Student: How does an antibody grip a patch of helices and loops where charged side chains sit among greasy ones, and burying one kind risks stripping water from the other? That is the problem posed by this site on a bacterial cysteine-rich CPCC domain-containing protein.

The target is: MHHRKQAAGMTSDPQDSPLPCPCCDRKTLGERGGYEICAVCGWEDDGQDDDNADEVLGGPNGALSLTQARVNYRQFGASARERVTRVRPPRPDEL

The starting Fv is: VH: QITLKESGPTLVKPTQTLTLTCTFSGFSFDAPPVLISWIRQPPGKALEWLALIFGDGYPENNPSLKSRLTVTKDTSKNQVVLTMTNMDPVDTATYYCARILSEEHLDYWGQGTLVTVSS VL: DIQMTQSPSSLSTSVGDRVTITCRASQGVDDSVAWYQQKPGKAPKLLIYEASTLYSGVASRFSGSGSGTDFTFTISSLQPEDVATYFCQQLWSSHLTFGQGTKLEIK

This is the structural model for those sequences.
Amino acid sequence: MHHRKQAAGMTSDPQDSPLPCPCCDRKTLGERGGYEICAVCGWEDDGQDDDNADEVLGGPNGALSLTQARVNYRQFGASARERVTRVRPPRPDEL
Amino acid sequence: QITLKESGPTLVKPTQTLTLTCTFSGFSFDAPPVLISWIRQPPGKALEWLALIFGDGYPENNPSLKSRLTVTKDTSKNQVVLTMTNMDPVDTATYYCARILSEEHLDYWGQGTLVTVSS
Amino acid sequence: DIQMTQSPSSLSTSVGDRVTITCRASQGVDDSVAWYQQKPGKAPKLLIYEASTLYSGVASRFSGSGSGTDFTFTISSLQPEDVATYFCQQLWSSHLTFGQGTKLEIK
């Protein structure tokens, strides 16, 4: 399932509840589709979600599809092996 | 407590294959995202990354050393093994193994072992 | 690969002085930079990670700052036990790279 959260006024308070990253499902994103890098898994949120998870969009994630990034995260803790050293475990408020 | 210790020969001849073992304790290597890395330091020179290995056994080698490097794990012995072929005197260095935790950097290092390559 | 260019290569100062060491990455690395202290004959010791986070048990006189490509490591008041070589390192890429080091001495 893919949808960009329609921000009612584009999240006028940056302290509003963070959104789940589509790769690791941790609440690390201020908005969907804004190219924010998830601190937990390293996925750069290009707006992909379940509807197009198998597609390789060729943007900031290169040859990586969201489907493969999800598998990678479960296997070795990051969306891609080269990103493993830039990520951290989720905080309790991100679960 | 978390420890890592390098073991293996301290003197090898040119062209020989070096095999070093990193024995670790105090953490689970199979739990992502933990990695173990090999780093060397020639006397008086900068640190050089050689290779790393993921808990699932996937290795990444420094491409500047091409296929001279092999890194493997033996989870039953809490060991990671580095093999480096065709040793040359320029490979004389102190060799370290170190832990990488994904949120941390190289937070635990072995004491290092000096390997001298001399004809 | 991402090059880490460290400056200065050596530094000689007095006890109590403020020490500043810089590191520049050849491309953006966000805050994925660590700083290490290495004394002769010893393994490196982690001081700072994520550019500015003090590692557990490290004295508060050590600090780090920066983001992107330009990073600074500071000792607020040099102590005799701080004589060592200091290295920066990027961890943005799993192809880890280190700065060439800064040798710190006391006058």

Tutor: All structures and binding effects here come from computer modelling, with nothing measured. Residues are numbered sequentially along each chain, not by an antibody scheme. Each step mutates the incumbent, the best design so far, and is judged against it. The starting Fv has no reliable placement on the target.

Student: What happens with VH p.Ser102Gly and VL p.Asp31Thr?

Tutor: Predicted binding is greatly improved, and this becomes the incumbent. The Fv now has a defined pose, in which VH Gly102 of CDR-H3 just grazes target Val84, Thr85 and Val87. VL Thr31 of CDR-L1 makes no lasting contact. Glycine may let its loop fit closer to the target, but neither mutation can be credited separately.

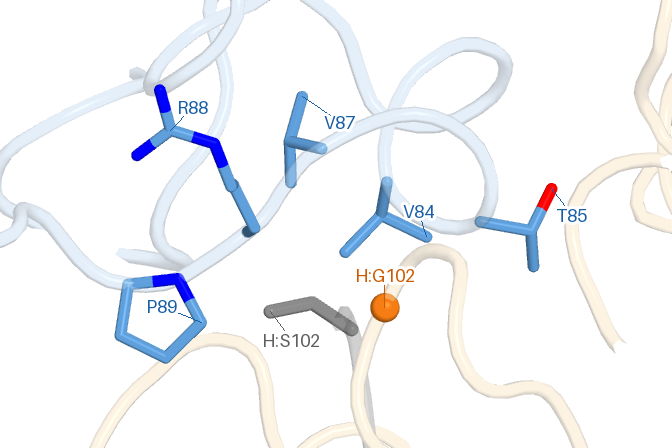
VH p.Ser102Gly, with the old side chain in gray, the new residue in orange and target Val84, Thr85 and Val87 in blue. Each close-up shows one of several predicted models, with close polar atoms joined by dashes; only those that persist from model to model count as bonds in the text.

Student: And VH p.Pro32Tyr with VH p.Leu35Val?

Tutor: Predicted affinity falls, so the incumbent stays. In CDR-H1, Pro32 rests against target Phe76 and Gly77, whereas tyrosine trades Phe76 for target Tyr73. VH Leu35 packs against target Val84, which the shorter valine hardly reaches. Either loss of nonpolar contact could be responsible.

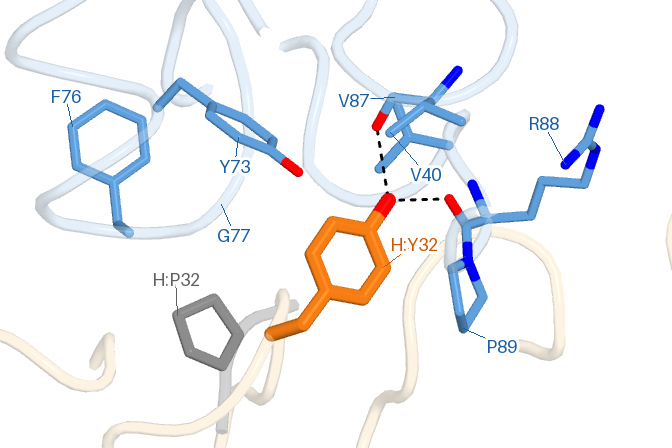
VH p.Pro32Tyr beside target Tyr73, Phe76 and Gly77.

Student: What about VH p.Pro32His with VH p.Ile100Gln?

Tutor: Predicted binding is sharply reduced. In the incumbent, VH Pro32 meets target Phe76 and Gly77, and Ile100 of CDR-H3 brushes target Thr85. Both replacements are more polar and might disturb their loops, but the variant has no trustworthy pose from which to read new contacts.

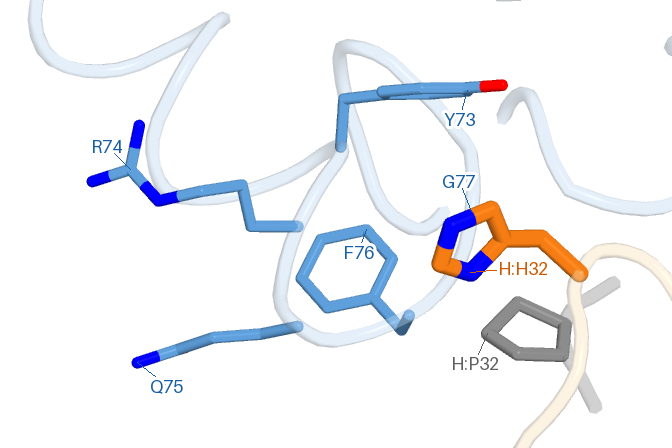
VH p.Pro32His near target Gln75, Phe76 and Gly77.

Student: How do VH p.Phe54Tyr and VL p.Leu91Asn fare?

Tutor: Together they reduce predicted binding. VH Tyr54 in CDR-H2 keeps the phenylalanine's contacts with target Phe76, Arg81 and Val84, and adds a hydrogen bond to the Arg81 backbone. VL Asn91 in CDR-L3 keeps its main-chain bond to target Thr85, but exchanges the leucine's packing for a bond to that residue's backbone. VH Asp56 also stops packing against target Gln75. New hydrogen bonds must repay the cost of removing water, and these may not.

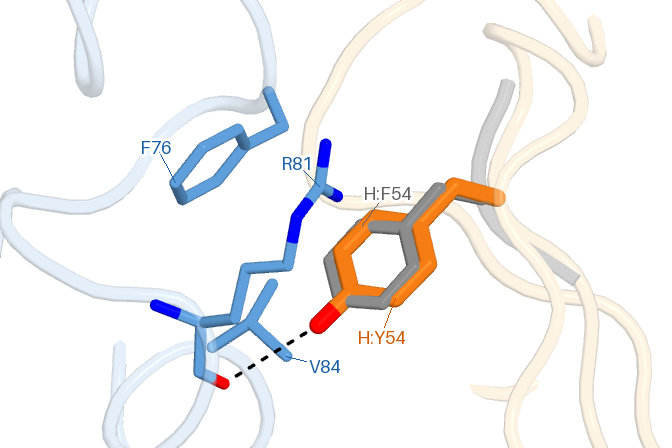
VH p.Phe54Tyr with target Phe76, Arg81 and Val84.

Student: What does VH p.Glu103Leu do?

Tutor: Predicted affinity falls steeply. Like the glutamate, this CDR-H3 leucine bonds backbone to backbone with target Val87 and lies against Val87 and Arg88, and it also reaches Arg86. Elsewhere, VH Leu101 loses its packing with target Pro89, as does VL Leu91 with target Thr85. Those losses may matter, as may removing an acid near arginines, although Glu103 shows no salt bridge.

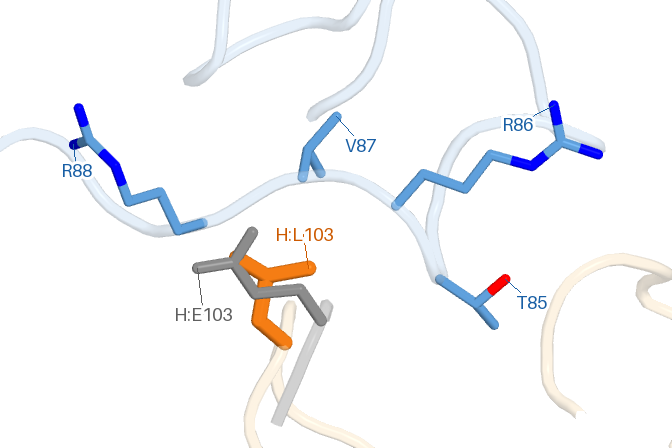
VH p.Glu103Leu alongside target Arg86, Val87 and Arg88.

Student: And VL p.Leu91His?

Tutor: Predicted binding is essentially unchanged, and the incumbent keeps leucine. Histidine retains the main-chain bond to target Thr85 and swaps packing for a bond to its backbone. VH His105 gains contact with target Thr85, VL Trp92 with target Ile37, and VL Ser94 with the backbone of target Glu82, while VH Asp56 loses its packing with target Gln75. The changes appear to balance.

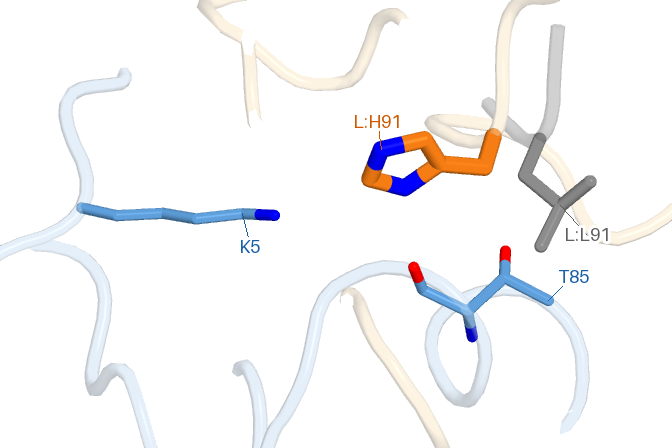
VL p.Leu91His with target Lys5 and Thr85.

Student: What comes of VH p.Asp56Trp with VH p.Ile100Tyr?

Tutor: This step greatly reduces predicted binding. Asp56 in CDR-H2 forms a salt bridge with target Arg81, and both touches and hydrogen-bonds to target Gln75. Tryptophan cannot supply that charge, and tyrosine adds bulk where VH Ile100 only skims target Thr85. The variant cannot be placed reliably, and either mutation could be at fault.

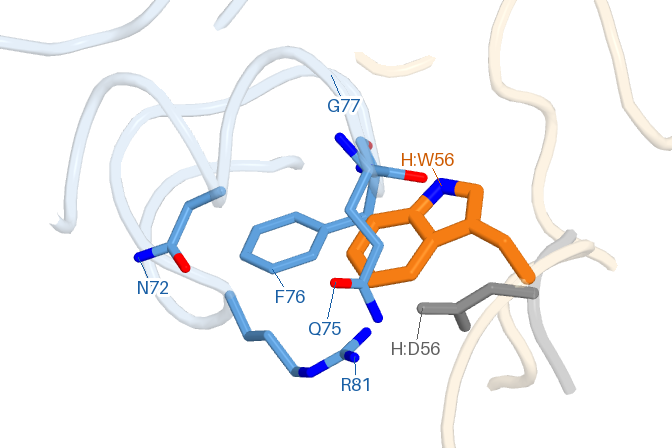
VH p.Asp56Trp, overlaid on the earlier pose, near target Gln75 and Arg81.

Student: What about VH p.Asp56Gln by itself?

Tutor: Predicted affinity falls a long way, and again no dependable pose emerges. Glutamine can still form hydrogen bonds, but it is longer and neutral. This single mutation suggests that the aspartate's charge, its short reach or both matter for engaging target Arg81 and Gln75.

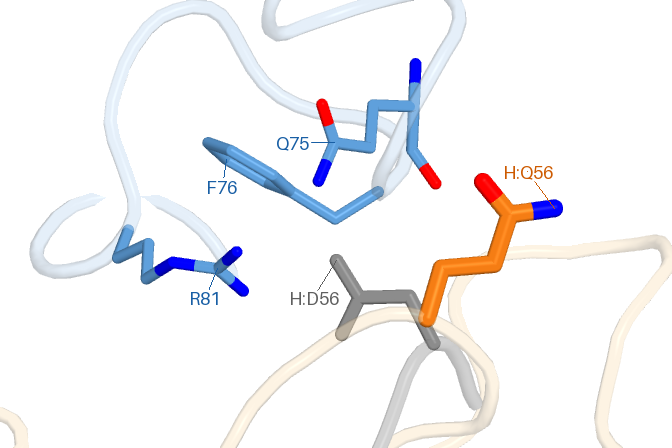
VH p.Asp56Gln, overlaid on the earlier pose, with target Gln75, Phe76 and Arg81.

Student: And VH p.Pro33Val with VH p.Gly102Met?

Tutor: Predicted binding is reduced. Pro33 in CDR-H1 leans on target Val87, but valine finds no stable partner. VH Met102 presses against target Gly77, Val87 and Arg88, where glycine made only glancing contact, and the pose shifts. VL Trp92 and Ser94 gain contacts with target Ile37 and Glu82, respectively, while VH Pro32 leaves target Phe76 and Gly77, and VH Asp56 loses its packing with target Gln75. The methionine's bulk may be displacing the Fv.

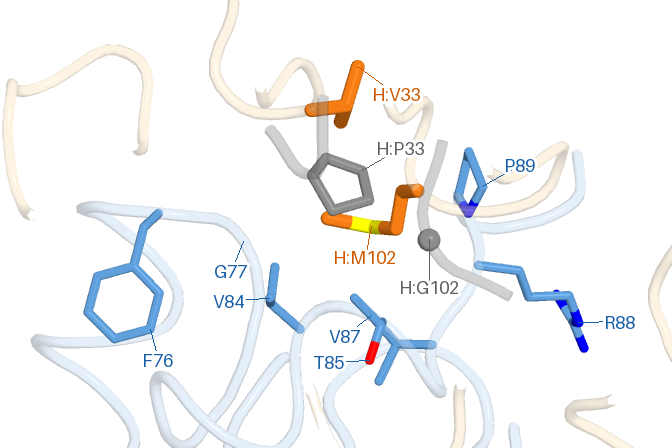
VH p.Gly102Met and VH p.Pro33Val among target Gly77, Val87 and Arg88.

Student: How does VH p.Pro33Leu fare?

Tutor: Predicted affinity rises, giving a new incumbent. Where proline meets only target Val87, leucine nestles among Gly77, Val84, Val87, Arg88 and Pro89, and its backbone hydrogen-bonds to that of target Phe76. VH His105 also gains contact with target Thr85. This apparently outweighs the packing lost by VH Pro32 at target Phe76 and Gly77, and by VH Asp56 at target Gln75. Leucine has the backbone NH that proline lacks, but so does valine, so its longer reach probably matters too.

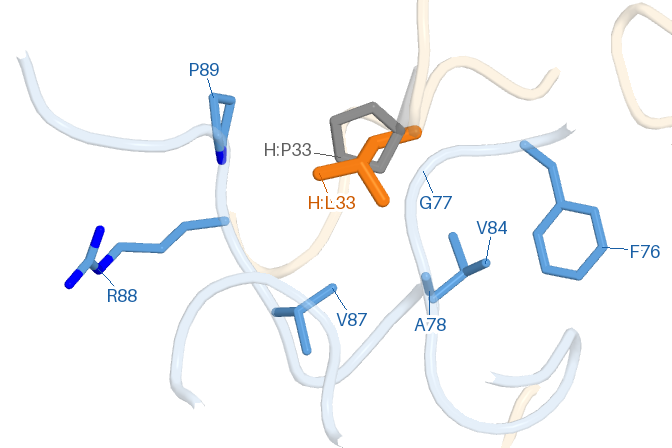
VH p.Pro33Leu with target Phe76, Gly77, Val84, Val87 and Pro89.

Student: What happens with VH p.Glu103Gly and VL p.Trp92Tyr?

Tutor: There is a large fall in predicted affinity. Glycine gives up the packing against target Val87 and Arg88, and its backbone bonding moves from Val87 to Val84 and Thr85. In CDR-L3, Tyr92 still lies against target Arg86, with a side-chain hydrogen bond replacing the main-chain one. VH Leu35 picks up target Val84, but VH Leu33 loses Val84 and Val87, and VH His105 loses target Thr85. A rearranged CDR-H3 is a plausible cause, though the tyrosine may contribute.

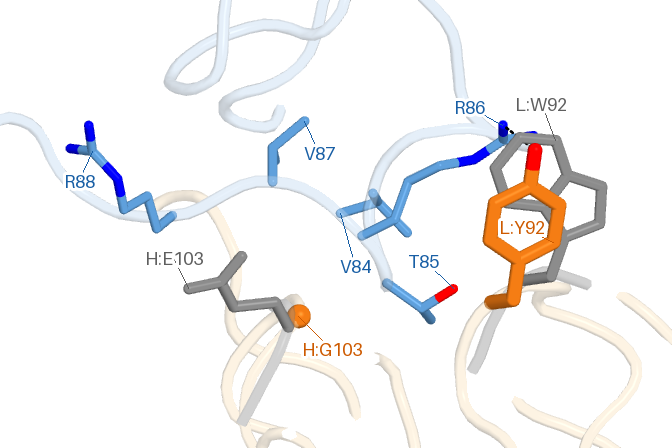
VH p.Glu103Gly and VL p.Trp92Tyr along target Val84 through Arg88.

Student: And VH p.Leu101Tyr with VH p.His105Gly?

Tutor: Predicted binding is improved, and both CDR-H3 mutations enter the incumbent. Leu101 has no persistent contact by this stage, whereas tyrosine settles against target Pro89, and aromatic rings often pair well with proline. Gly105 gives up the histidine's contact with target Thr85, which VL Leu91 now packs against. VH Leu35 gains target Val84, while VH Leu33 loses Val84 and Val87. The ring is an appealing explanation, but the gain belongs to the pair.

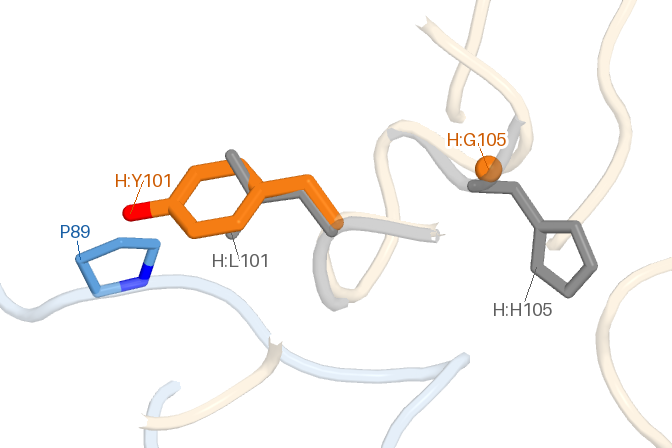
VH p.Leu101Tyr and VH p.His105Gly with target Pro89, the old binder overlaid on the new pose.

Student: What about VH p.Glu103Ile with VH p.Leu106Val?

Tutor: Predicted affinity holds about level, so neither is kept. Isoleucine reproduces the glutamate's packing along target Arg86, Val87 and Arg88 and its backbone bond with Val87. Neither residue at VH 106, also in CDR-H3, steadily touches the target. An acid at VH 103 therefore seems dispensable in this setting, and the direct contacts don't explain why leucine fares so much worse in the earlier one.

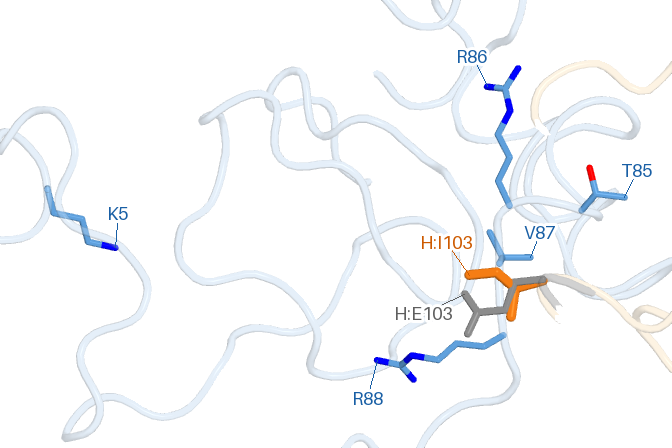
VH p.Glu103Ile beside target Arg86, Val87 and Arg88.

Student: What does VH p.Leu35Lys do?

Tutor: It reduces predicted binding. Lysine touches target Val84 as leucine does, but VH Phe54 loses its hold on that valine. A charged tip probably sits poorly in this nonpolar cluster.

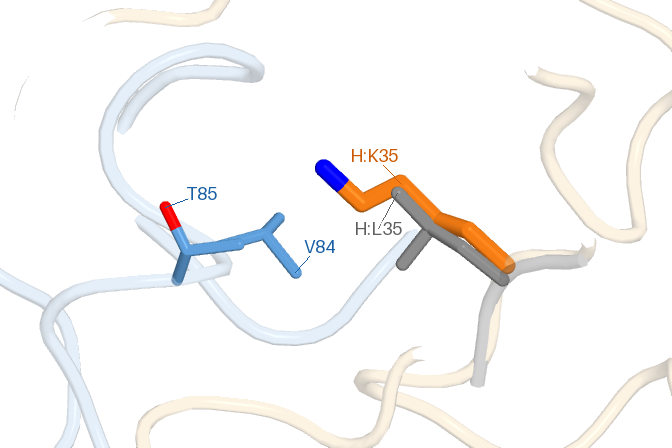
VH p.Leu35Lys near target Val84 and Thr85.

Student: And VL p.Leu91Thr?

Tutor: Predicted binding is about unchanged, and the incumbent stands. Threonine preserves the packing and main-chain bond with target Thr85, adding bonds to the backbones of Thr85 and Arg86. VL Trp92 reaches target Ile37, and VL Ser94 engages target Glu82. These extra contacts bring no evident advantage, perhaps because the polar ones merely replace bonds to water.

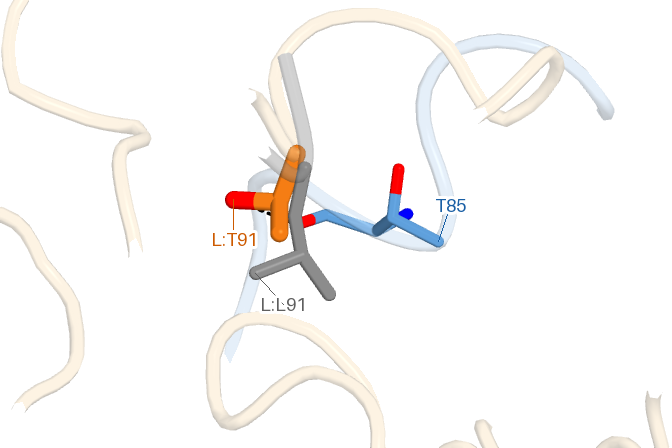
VL p.Leu91Thr next to target Thr85.

Student: How does VL p.Ser94Gly fare?

Tutor: Predicted affinity hardly moves, so serine stays. Either residue at this CDR-L3 position only grazes target Glu82, suggesting that the side chain contributes little.

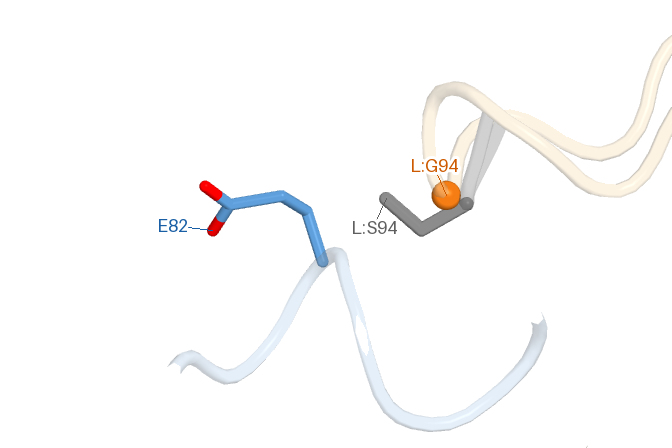
VL p.Ser94Gly with target Glu82.

Student: What comes of VH p.Leu35Asp with VH p.Asp56Tyr?

Tutor: Predicted binding is severely reduced, with no credible pose. A charge replaces the leucine that covers target Val84, and a neutral ring replaces the aspartate that bonds to target Gln75 and Arg81. Both look unfavorable given the single mutations at these positions, though their shares cannot be separated.

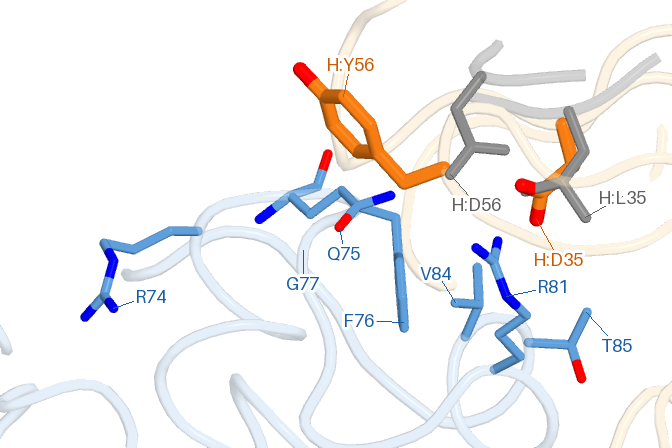
VH p.Asp56Tyr and VH p.Leu35Asp, overlaid on the earlier pose, with target Gln75, Arg81 and Val84.

Student: Which design ranks highest overall?

Tutor: The one carrying VH p.Pro33Leu, p.Leu101Tyr, p.Ser102Gly and p.His105Gly with VL p.Asp31Thr. Its predicted binding is greatly improved over the start, and its interface is modelled with confidence.

Its sequence is: VH: QITLKESGPTLVKPTQTLTLTCTFSGFSFDAPLVLISWIRQPPGKALEWLALIFGDGYPENNPSLKSRLTVTKDTSKNQVVLTMTNMDPVDTATYYCARIYGEEGLDYWGQGTLVTVSS VL: DIQMTQSPSSLSTSVGDRVTITCRASQGVDTSVAWYQQKPGKAPKLLIYEASTLYSGVASRFSGSGSGTDFTFTISSLQPEDVATYFCQQLWSSHLTFGQGTKLEIK

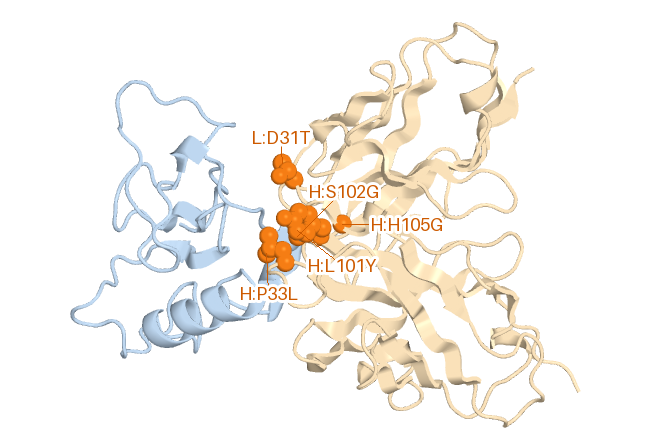
The whole final complex, with the target pale blue, the binder pale orange and side chains that differ from the start as orange spheres.

Student: So what does this target want from a binder?

Tutor: The predictions favor a short acid at VH 56 facing target Arg81 and Gln75, with nonpolar packing nearby. VH Phe54 covers target Phe76, Arg81 and Val84, VH Leu35 meets Val84, and VH Tyr58 flanks Arg81. Leucine is favored at VH 33, where it bonds to the backbone of target Phe76 and reaches Gly77, Arg88 and Pro89.

In CDR-H3, they favor Tyr101 against target Pro89 and glycines at 102 and 105, though each comes from a paired step. VH Glu103, VL Leu91 and VL Trp92 hold the target stretch from Thr85 to Arg88 through packing and main-chain hydrogen bonds. VL 91 also accepts histidine or threonine, and VL 94 accepts glycine.

They argue against replacing VH Asp56, putting a charge at VH 35 or using leucine at VH 103. Less directly, they also disfavor glycine at VH 103, aromatic rings at VH 32 and bulk at VH 102. An added hydrogen bond is not, by itself, a reason to expect higher affinity here.